Biochemist: The target is a DUF4304 domain-containing protein from Chloroflexota: MPKPKLTPEVKLQADAIVARFNVEQLRGQSWAHYVTNYRGAHLYLGHQRGGRFWPICRLTYTGDMNRWEFAIYKYSDEAYDPDEWFFTGAEEVDGTIEGAMRAGLKAYPP

The starting antibody Fv, numbered sequentially along each chain, is: VH: DVQLVESGGGLVQPGGSRKLSCSASGFSFMEYSAHWVRQAPEKGLEWVAYIKSRSGKTYYADTVKGRFTISRDDPKNTLFLQMTSLRSEDTAMYYCVRKEILSPYKLEYFWGQGTTLTVSS VL: DIVMTQATSSVPVTPGESVSISCRSSKSVLNEFGFTLLYWFLQRPGQSPQLLIYRLDDRASGVPDRFSGSGSGTAFTLTISRLEAEDVGVYYCMQILENTRTFGAGTKLELK

In silico complex, binder last:
């Protein structure tokens, strides 16, 4: 069974969702705006600060824009942990990019 | 107050078994990754094992793989290291260690005072 | 496993001097986000280890600014400016890029 591809079209849709969230939910808080990075089937959400990407969470494409798999970045382990669900904001994770962004704001308040 | 208190050390013969315990107060082990680190007499630090928060996935140093088992009892808030097939090179002070914070800017390690295991005939 | 090497086992020191401690890794400990996952710990005589520096050059809470970390690639340095008597002990580097954490063998600072 071939794995779903994170196509250019999916990346454009994801970037648009992130950009809209930043404008609507984080207006006036540019330090808290999310940036996106892509590798393989993964979308990495984080902040760009001091020329460095500061990870918050990773989403993994499943072929459905409403069913992204989620992993929080744990700075204590310096790694993503897809099995970690005990953190402030975990209740916001619903398979959407917006849900992941809300979860990230609660886990890592700006 | 965060406290980590190790126990269960002592003298054991080669080939024997021993279970170390670490009792925690002021936090829940389920919420954090927890580690065992050892230090042989007059020697450096060696990371032994850790158990991830909530999921309970475990990782081991090659020197102890197959002989040691890290586990936790979440209702009792206690971390364990079950050791078998003990060797003289396992003689060390064993520290229980917890990583404090899900924060990019404030990483802290909490260490217990250690418990000494001596493996000798 | 990534091997961490501290070639110098002991350095005699005098208060007030600046001291550097070296550490090398068998391969890069740089992650895909630009963090160098190299940590420094101090173990003072009779005490449990204490975190000094994380992610190459970030000081842990309460660590004086006379401690600084630097390096790149596989070569790393901890520098102590204006050393104080309380700074004696054993310094360990550690990598956390891999789940299997590894320490260097340690470098002991001793008063002359």
């Amino acid at each position: 069974m071939p794995k779903p591809k994170l196509t250019p079209e999916v990346k454009l849709q994801a970037d648009a969702i992130v950009a809209r969230f930043n404008v609507e939910q984080l207006r006036g808080q540019s330090w808290a705006h999310y940036v996106t990075n892509y590798r393989g089937a993964h979308l990495y959400l984080g902040h760009q600060r001091g020329g460095r990407f500061w990870p918050i969470c990773r989403l993994t494409y499943t072929g459905d824009m409403n069913r992204w798999e989620f992993a929080i970045y744990k700075y204590s382990d310096e790694a993503y942990d897809p099995d970690e669900w005990f953190f402030t904001g975990a209740e916001e994770v619903d398979g959407t990019i917006e849900g992941a962004m809300r979860a990230g704001l609660k886990a890592y308040p700006p | 107050d965060v406290q980590l208190v190790e126990s269960g050390g002592g003298l054991v013969q080669p080939g024997g078994s021993r279970k170390l315990s670490c009792s925690a107060s002021g936090f829940s082990f389920m919420e954090y990754s927890a580690h065992w680190v050892r230090q042989a007499p007059e020697k450096g630090l060696e990371w032994v094992a850790y158990i991830k928060s909530r999921s309970g996935k475990t990782y081991y140093a090659d020197t102890v793989k197959g002989r040691f088992t890290i586990s936790r009892d979440d209702p009792k808030n206690t971390l364990f290291l079950q050791m078998t097939s003990l060797r003289s090179e396992d003689t060390a002070m064993y520290y229980c260690v917890r990583k404090e914070i899900l924060s990019p800017y404030k990483l802290e390690y909490f260490w217990g005072q250690g418990t000494t295991l001596t493996v000798s005939s | 496993d990534i091997v961490m090497t501290q070639a110098t086992s002991s350095v005699p020191v005098t208060p007030g001097e600046s001291v550097s401690i070296s550490c090398r890794s068998s391969k890069s400990v740089l992650n895909e986000f630009g963090f160098t996952l190299l940590y420094w710990f101090l173990q003072r005589p009779g005490q449990s280890p204490q975190l000094l520096i994380y992610r190459l050059d970030d000081r842990a809470s309460g660590v004086p600014d006379r401690f600084s970390g630097s390096g790149s690639g596989t070569a790393f340095t901890l520098t102590i400016s204006r050393l104080e008597a309380e700074d004696v002990g054993v310094y360990y580097c550690m990598q956390i890029l891999e789940n299997t954490r590894t320490f260097g063998a340690g470098t002991k600072l001793e008063l002359k």

Structural biologist: All structures and binding changes here are computed predictions, not laboratory measurements.

Biochemist: Is a mutant with VH Ser33Asn and VH Lys57Leu likely to gain or lose affinity?

Structural biologist: Likely neither, so the starting design remains the incumbent. In CDR-H1, asparagine keeps serine's hydrogen bond to target Asp77. In CDR-H2, Lys57 has no steady contact, and leucine only grazes target Asp83. VH Ser53 loses its hydrogen bond to target Lys74.

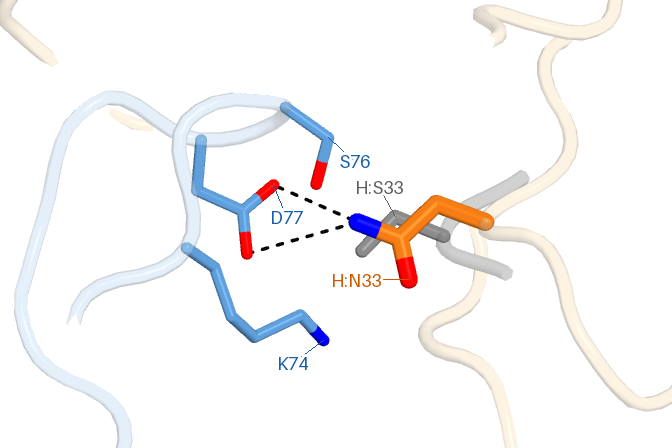
VH Ser33Asn, old side chain gray and new orange, with target Lys74, Ser76 and Asp77 in blue. Only one of the repeated predictions is pictured each time, with dashes for its possible hydrogen bonds; the text goes by what most predictions agree on, which may be fewer bonds.

Biochemist: Is VL Arg55Tyr with VL Arg101His expected to enhance or reduce affinity?

Structural biologist: It is expected to reduce it. Arg55 in CDR-L2 lies against target Tyr75 and forms a salt bridge with Glu78, which neutral tyrosine cannot do. Arg101 in CDR-L3 only brushes target Ser76 and Asp77. The mutant has no reliable pose, so blaming the lost charge is an inference.

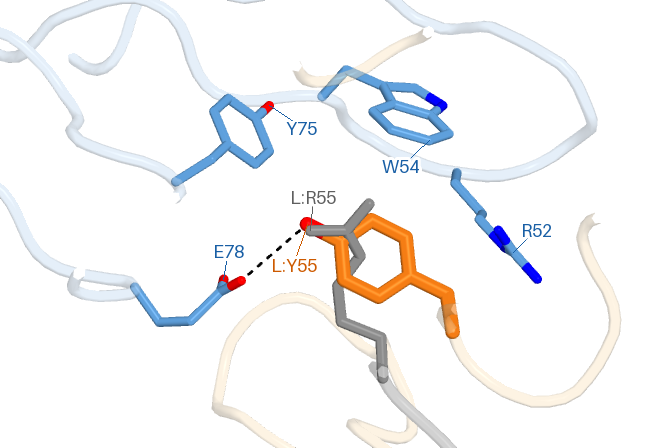
VL Arg55Tyr near target Tyr75 and Glu78.

Biochemist: Does VH Arg54His with VL Arg55Gln retain less affinity than the incumbent?

Structural biologist: Yes, far less is predicted. VH Arg54 in CDR-H2 normally rests on target Phe86, and glutamine at VL 55 offers no charge to pair with target Glu78. The new contacts are uncertain, and either replacement could be responsible.

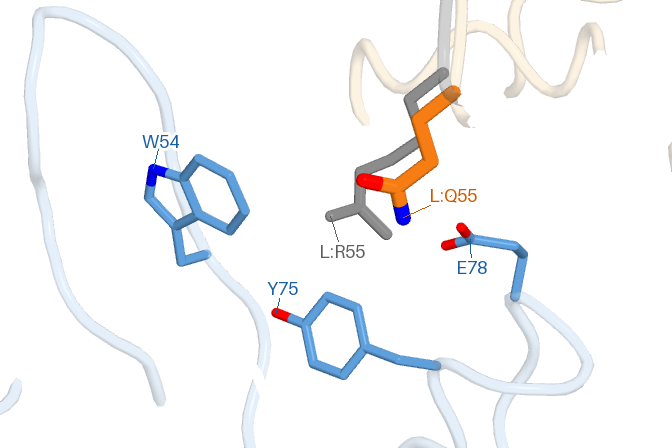
VL Arg55Gln, overlaid on the earlier pose, near target Trp54, Tyr75 and Glu78.

Biochemist: Does VH Ser33Asn with VL Phe35Ile weaken the interaction?

Structural biologist: Yes, the modelled interaction weakens. Phe35 in CDR-L1 nestles among target Arg52, Trp54, Pro55 and Tyr75. The mutant cannot be placed confidently, but branched isoleucine plausibly fits that surface less well than a flat ring.

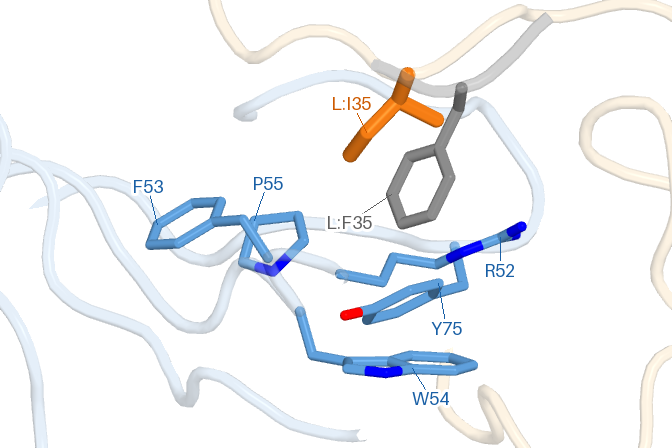
VL Phe35Ile among target Arg52, Trp54, Pro55 and Tyr75.

Biochemist: Is VH Lys57Gly with VL Phe35Tyr likely to gain or lose affinity?

Structural biologist: Likely to lose it. Tyrosine keeps the ring but adds a hydroxyl that may not suit the site, while glycine may loosen CDR-H2. There is no dependable pose to distinguish these explanations.

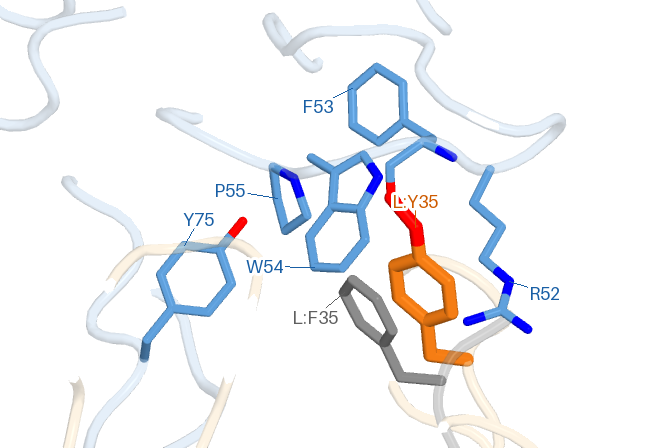
VL Phe35Tyr near target Trp54, Pro55 and Tyr75.

Biochemist: Should VL Phe35Ser with VL Arg101Phe be enhancing or reducing?

Structural biologist: It is expected to be strongly reducing. Small, polar serine probably cannot cover the patch around target Trp54, and VL 101 loses a positive charge near target Asp77. Where the new side chains settle is unclear.

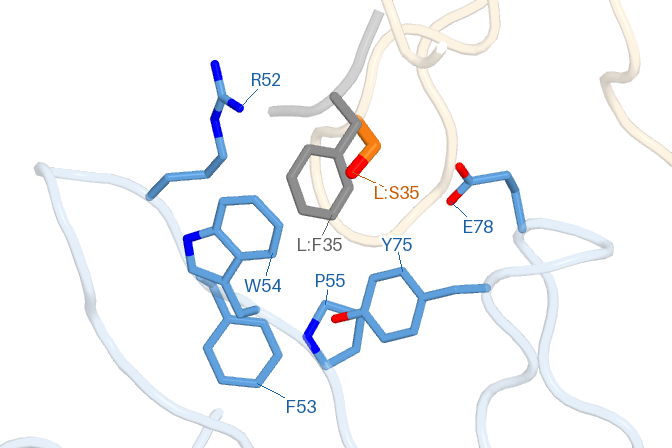
VL Phe35Ser, overlaid on the earlier pose, near target Trp54, Pro55 and Tyr75.

Biochemist: Does VH Ser53Phe with VL Tyr39Asn retain less affinity?

Structural biologist: Yes, much less, by prediction. Ser53 in CDR-H2 hydrogen-bonds to target Lys74 and Glu84, and Tyr39 in CDR-L1 to target Glu78. Phenylalanine cannot make such bonds and asparagine may not reach, although the mutant's geometry is unresolved.

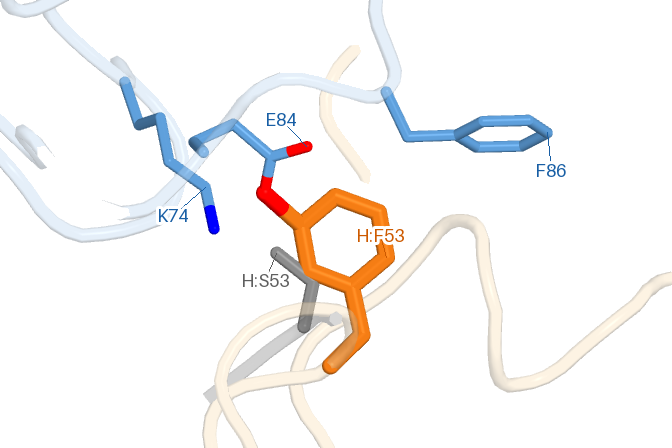
VH Ser53Phe near target Lys74, Glu84 and Phe86.

Biochemist: Does VH Ser53His with VL Phe35Leu weaken the interaction?

Structural biologist: Yes, predicted binding falls sharply, and no trustworthy pose emerges. Histidine may crowd serine's polar site. Leucine stays hydrophobic but may lack the shape to lie against target Trp54 and Pro55.

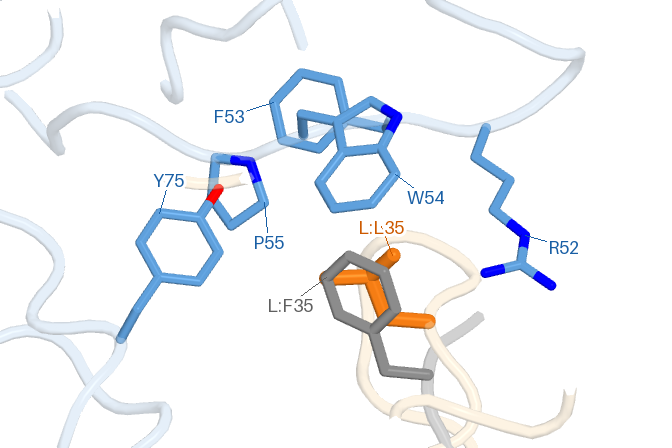
VL Phe35Leu near target Trp54, Pro55 and Tyr75.

Biochemist: Is VH Ser53Asp with VH Pro104Ile likely to gain or lose affinity?

Structural biologist: Likely to gain, and this becomes the incumbent. Where serine offers hydrogen bonds, Asp53 makes a salt bridge and a backbone hydrogen bond with target Lys74, and also bonds to Ser76. It sits near the like-charged target Asp77, but that residue gains a salt bridge from VH Lys52 and a hydrogen bond from VH Tyr50. In CDR-H3, Ile104 touches target Trp54, Tyr75 and Tyr108, as proline does. Better charge pairing, fuller hydrophobic packing or both could explain the gain.

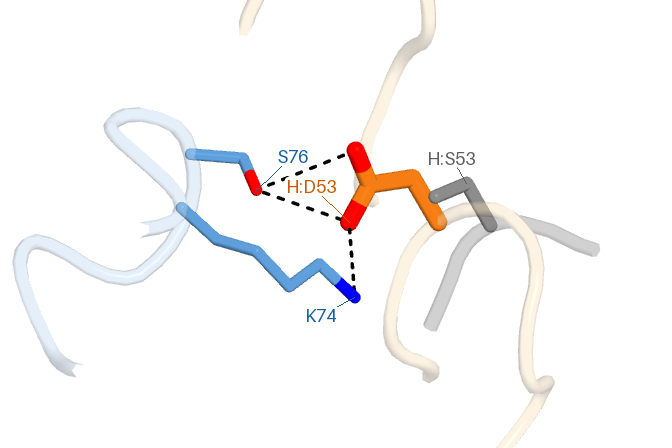
VH Ser53Asp near target Lys74 and Ser76, with the old binder overlaid on the new pose.

Biochemist: Is adding VH Ser33Asn and VH Arg54Tyr expected to enhance or reduce affinity?

Structural biologist: A reduction is expected. Ser33 only skims target Ser76, whereas asparagine bonds to its backbone and to target Asp77. Tyr54 still touches target Phe86 but loses arginine's hydrogen bond to that backbone and its contact with Glu84. Backbone hydrogen bonds from VH Asp53 to target Lys74 and VH Ser55 to target Glu84 also go, perhaps outweighing the gains.

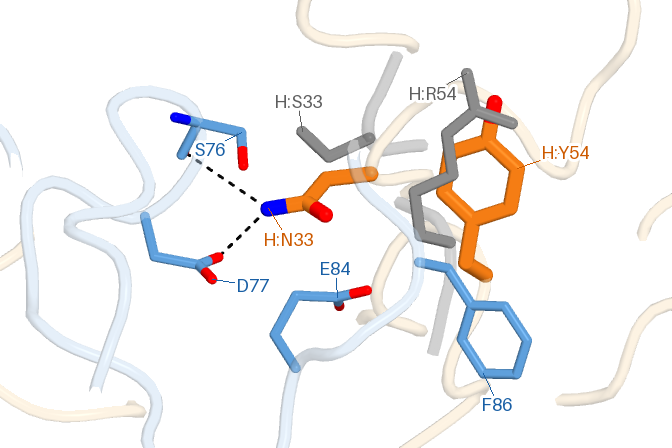
VH Arg54Tyr and VH Ser33Asn with target Ser76, Asp77, Glu84 and Phe86.

Biochemist: Does VH Met30Gly with VH Lys57Arg retain less affinity than the incumbent?

Structural biologist: No, it is predicted to hold more, and both replacements carry forward. Lys57 in the incumbent pairs with target Asp83, while arginine pairs with Asp81. VH 30 has no steady contact either way, but its CDR-H1 neighbour Glu31 now meets target Lys74 and Tyr75 and bonds to the Tyr75 backbone. Glycine may let the loop settle closer, though its effect cannot be separated from arginine's.

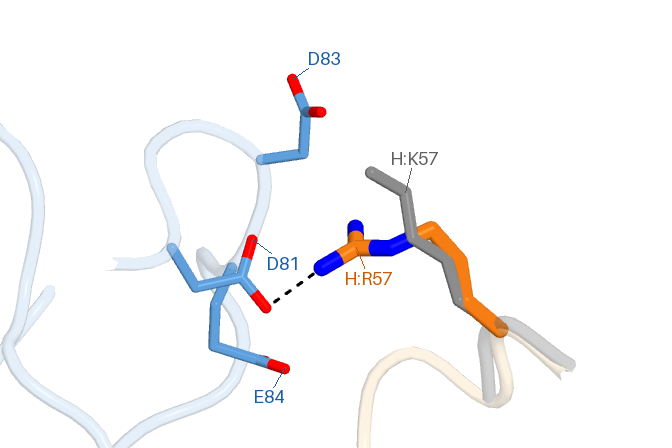
VH Lys57Arg near target Asp81, Asp83 and Glu84.

Biochemist: Does VH Arg54Tyr with VL Asn31Arg weaken the new incumbent's interaction?

Structural biologist: Yes, computed binding weakens. Tyrosine again loses the bond to the target Phe86 backbone, suggesting that arginine supplies more than packing. In CDR-L1, position 31 trades a hydrogen bond to target Tyr73 for a backbone one with Arg39. VH Glu31 also loses its new contacts.

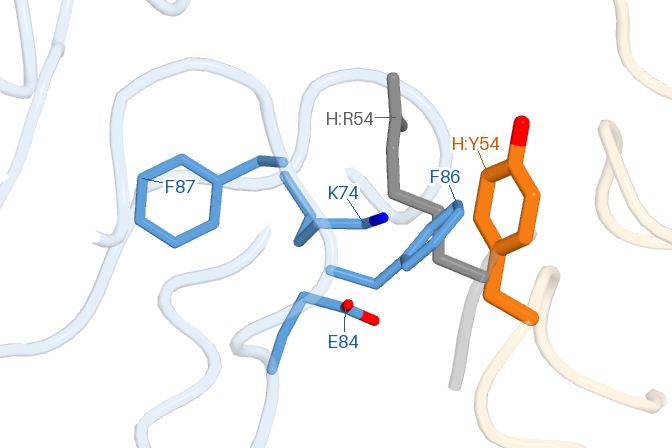
VH Arg54Tyr near target Glu84, Phe86 and Phe87.

Biochemist: Is VL Phe35Thr with VL Arg55Asn likely to gain or lose affinity?

Structural biologist: Likely to lose a great deal. It removes both the ring against target Trp54 and the charge facing Glu78. These short polar substitutes probably replace neither, though their contacts cannot be assigned.

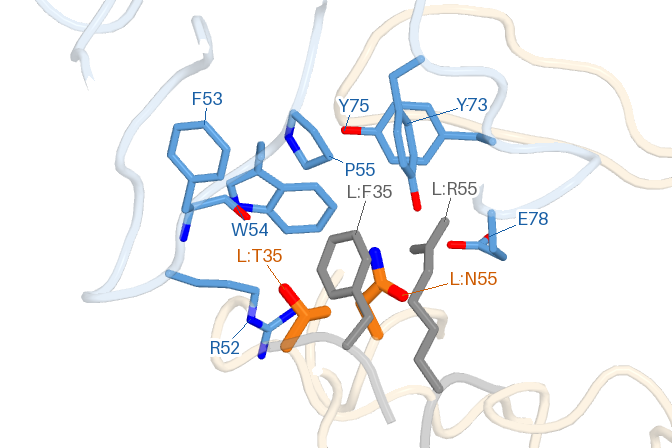
VL Phe35Thr and VL Arg55Asn with target Trp54, Pro55, Tyr75 and Glu78.

Biochemist: Should VH Tyr50Asn with VL Leu37Tyr enhance or reduce affinity?

Structural biologist: A large reduction is expected. Tyr50 in CDR-H2 bonds to target Asp77, and Leu37 in CDR-L1 lies against target Glu78. Asparagine may be too short and tyrosine too bulky, but there is no firm pose to check.

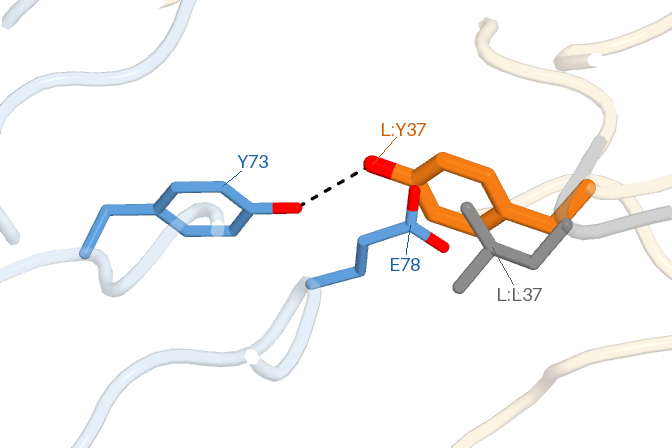
VL Leu37Tyr near target Tyr73 and Glu78.

Biochemist: Does VH Ile101Thr with VL Arg55Phe retain less affinity?

Structural biologist: Yes, far less in the prediction. Ile101 in CDR-H3 covers target Tyr75 and Ser76, and threonine offers less hydrophobic surface. The pose is uncertain, but phenylalanine, like every replacement tried at VL 55, lacks the charge for target Glu78.

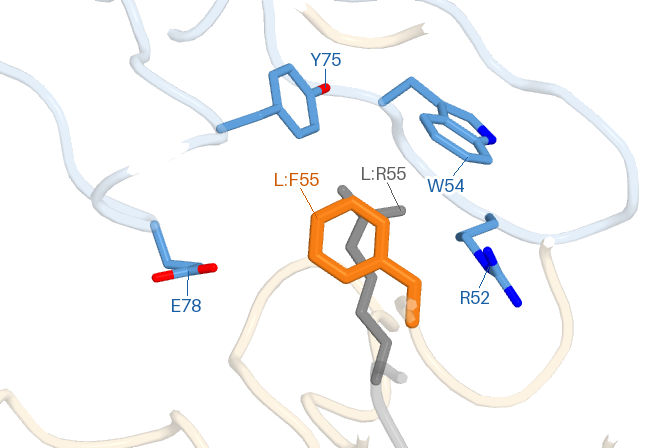
VL Arg55Phe near target Tyr75 and Glu78.

Biochemist: Does VH Arg54Thr with VH Ile101Trp weaken the interaction?

Structural biologist: Yes, severely, as modelled. Threonine may fall short of target Phe86, which arginine reaches, and tryptophan may overfill the space beside target Tyr75. Without a convincing pose, both remain inferences.

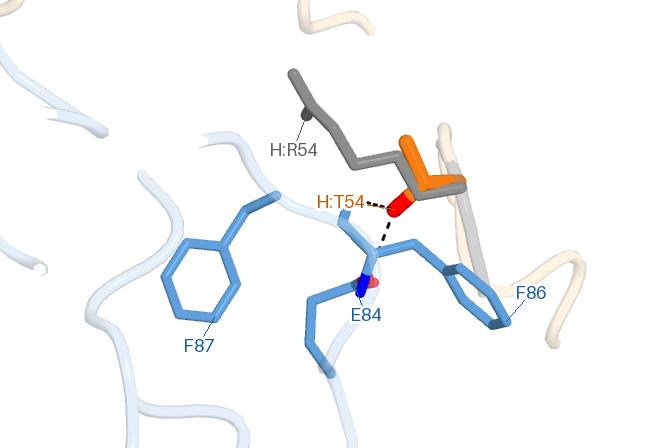
VH Arg54Thr near target Glu84, Phe86 and Phe87.

Biochemist: Is VH Ile101Leu with VL Tyr39Trp likely to gain or lose affinity?

Structural biologist: Likely to lose heavily. Leucine loses isoleucine's hold on target Tyr75 and Ser76, suggesting that branching matters. Tryptophan touches target Glu78 without tyrosine's hydrogen bond. VH Glu31 loses contact with target Lys74 and Tyr75, and VH Asp53 again approaches the negative target Asp77.

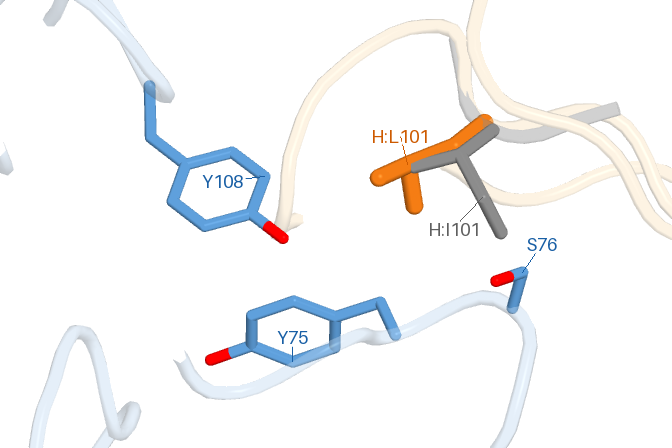
VH Ile101Leu near target Tyr75, Ser76 and Tyr108.

Biochemist: Which design is best overall?

Structural biologist: The one carrying VH Met30Gly, Ser53Asp, Lys57Arg and Pro104Ile. It is predicted to bind far better than the start, with moderate confidence in its interface: VH: DVQLVESGGGLVQPGGSRKLSCSASGFSFGEYSAHWVRQAPEKGLEWVAYIKDRSGRTYYADTVKGRFTISRDDPKNTLFLQMTSLRSEDTAMYYCVRKEILSIYKLEYFWGQGTTLTVSS VL: DIVMTQATSSVPVTPGESVSISCRSSKSVLNEFGFTLLYWFLQRPGQSPQLLIYRLDDRASGVPDRFSGSGSGTAFTLTISRLEAEDVGVYYCMQILENTRTFGAGTKLELK

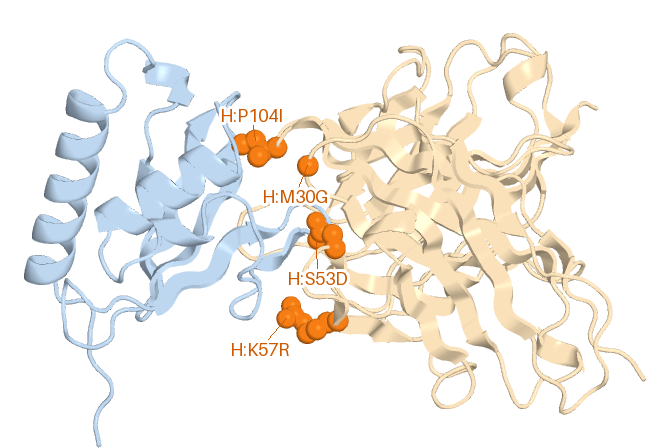
The final complex, target pale blue and binder pale orange, with side chains that differ from the start as orange spheres.

Biochemist: What does this target want from a binder?

Structural biologist: The predictions favor matched charges and hydrogen bonds along target residues 74 to 86. That means aspartate at VH 53 for target Lys74, VH Tyr50 and Lys52 for Asp77, VH Arg57 for Asp81, and VH Arg54 for the Phe86 backbone. VH Glu31 bonds to target Tyr75 and Ser76, while VL Arg55, VL Tyr39 and VH Lys99 supply positive charge and a hydroxyl around target Glu78.

They also favor closely fitted hydrophobic groups: isoleucines at VH 101 and 104 against target Tyr75, VH Tyr105 against Trp54, and phenylalanines at VL 33 and 35 around target Pro55.

Because replacements come in pairs, individual roles remain inferred. Still, the predictions argue against neutralizing VL Arg55, replacing VL Phe35, VL Tyr39, VH Arg54 or VH Ile101, or putting a bulky ring at VH 53.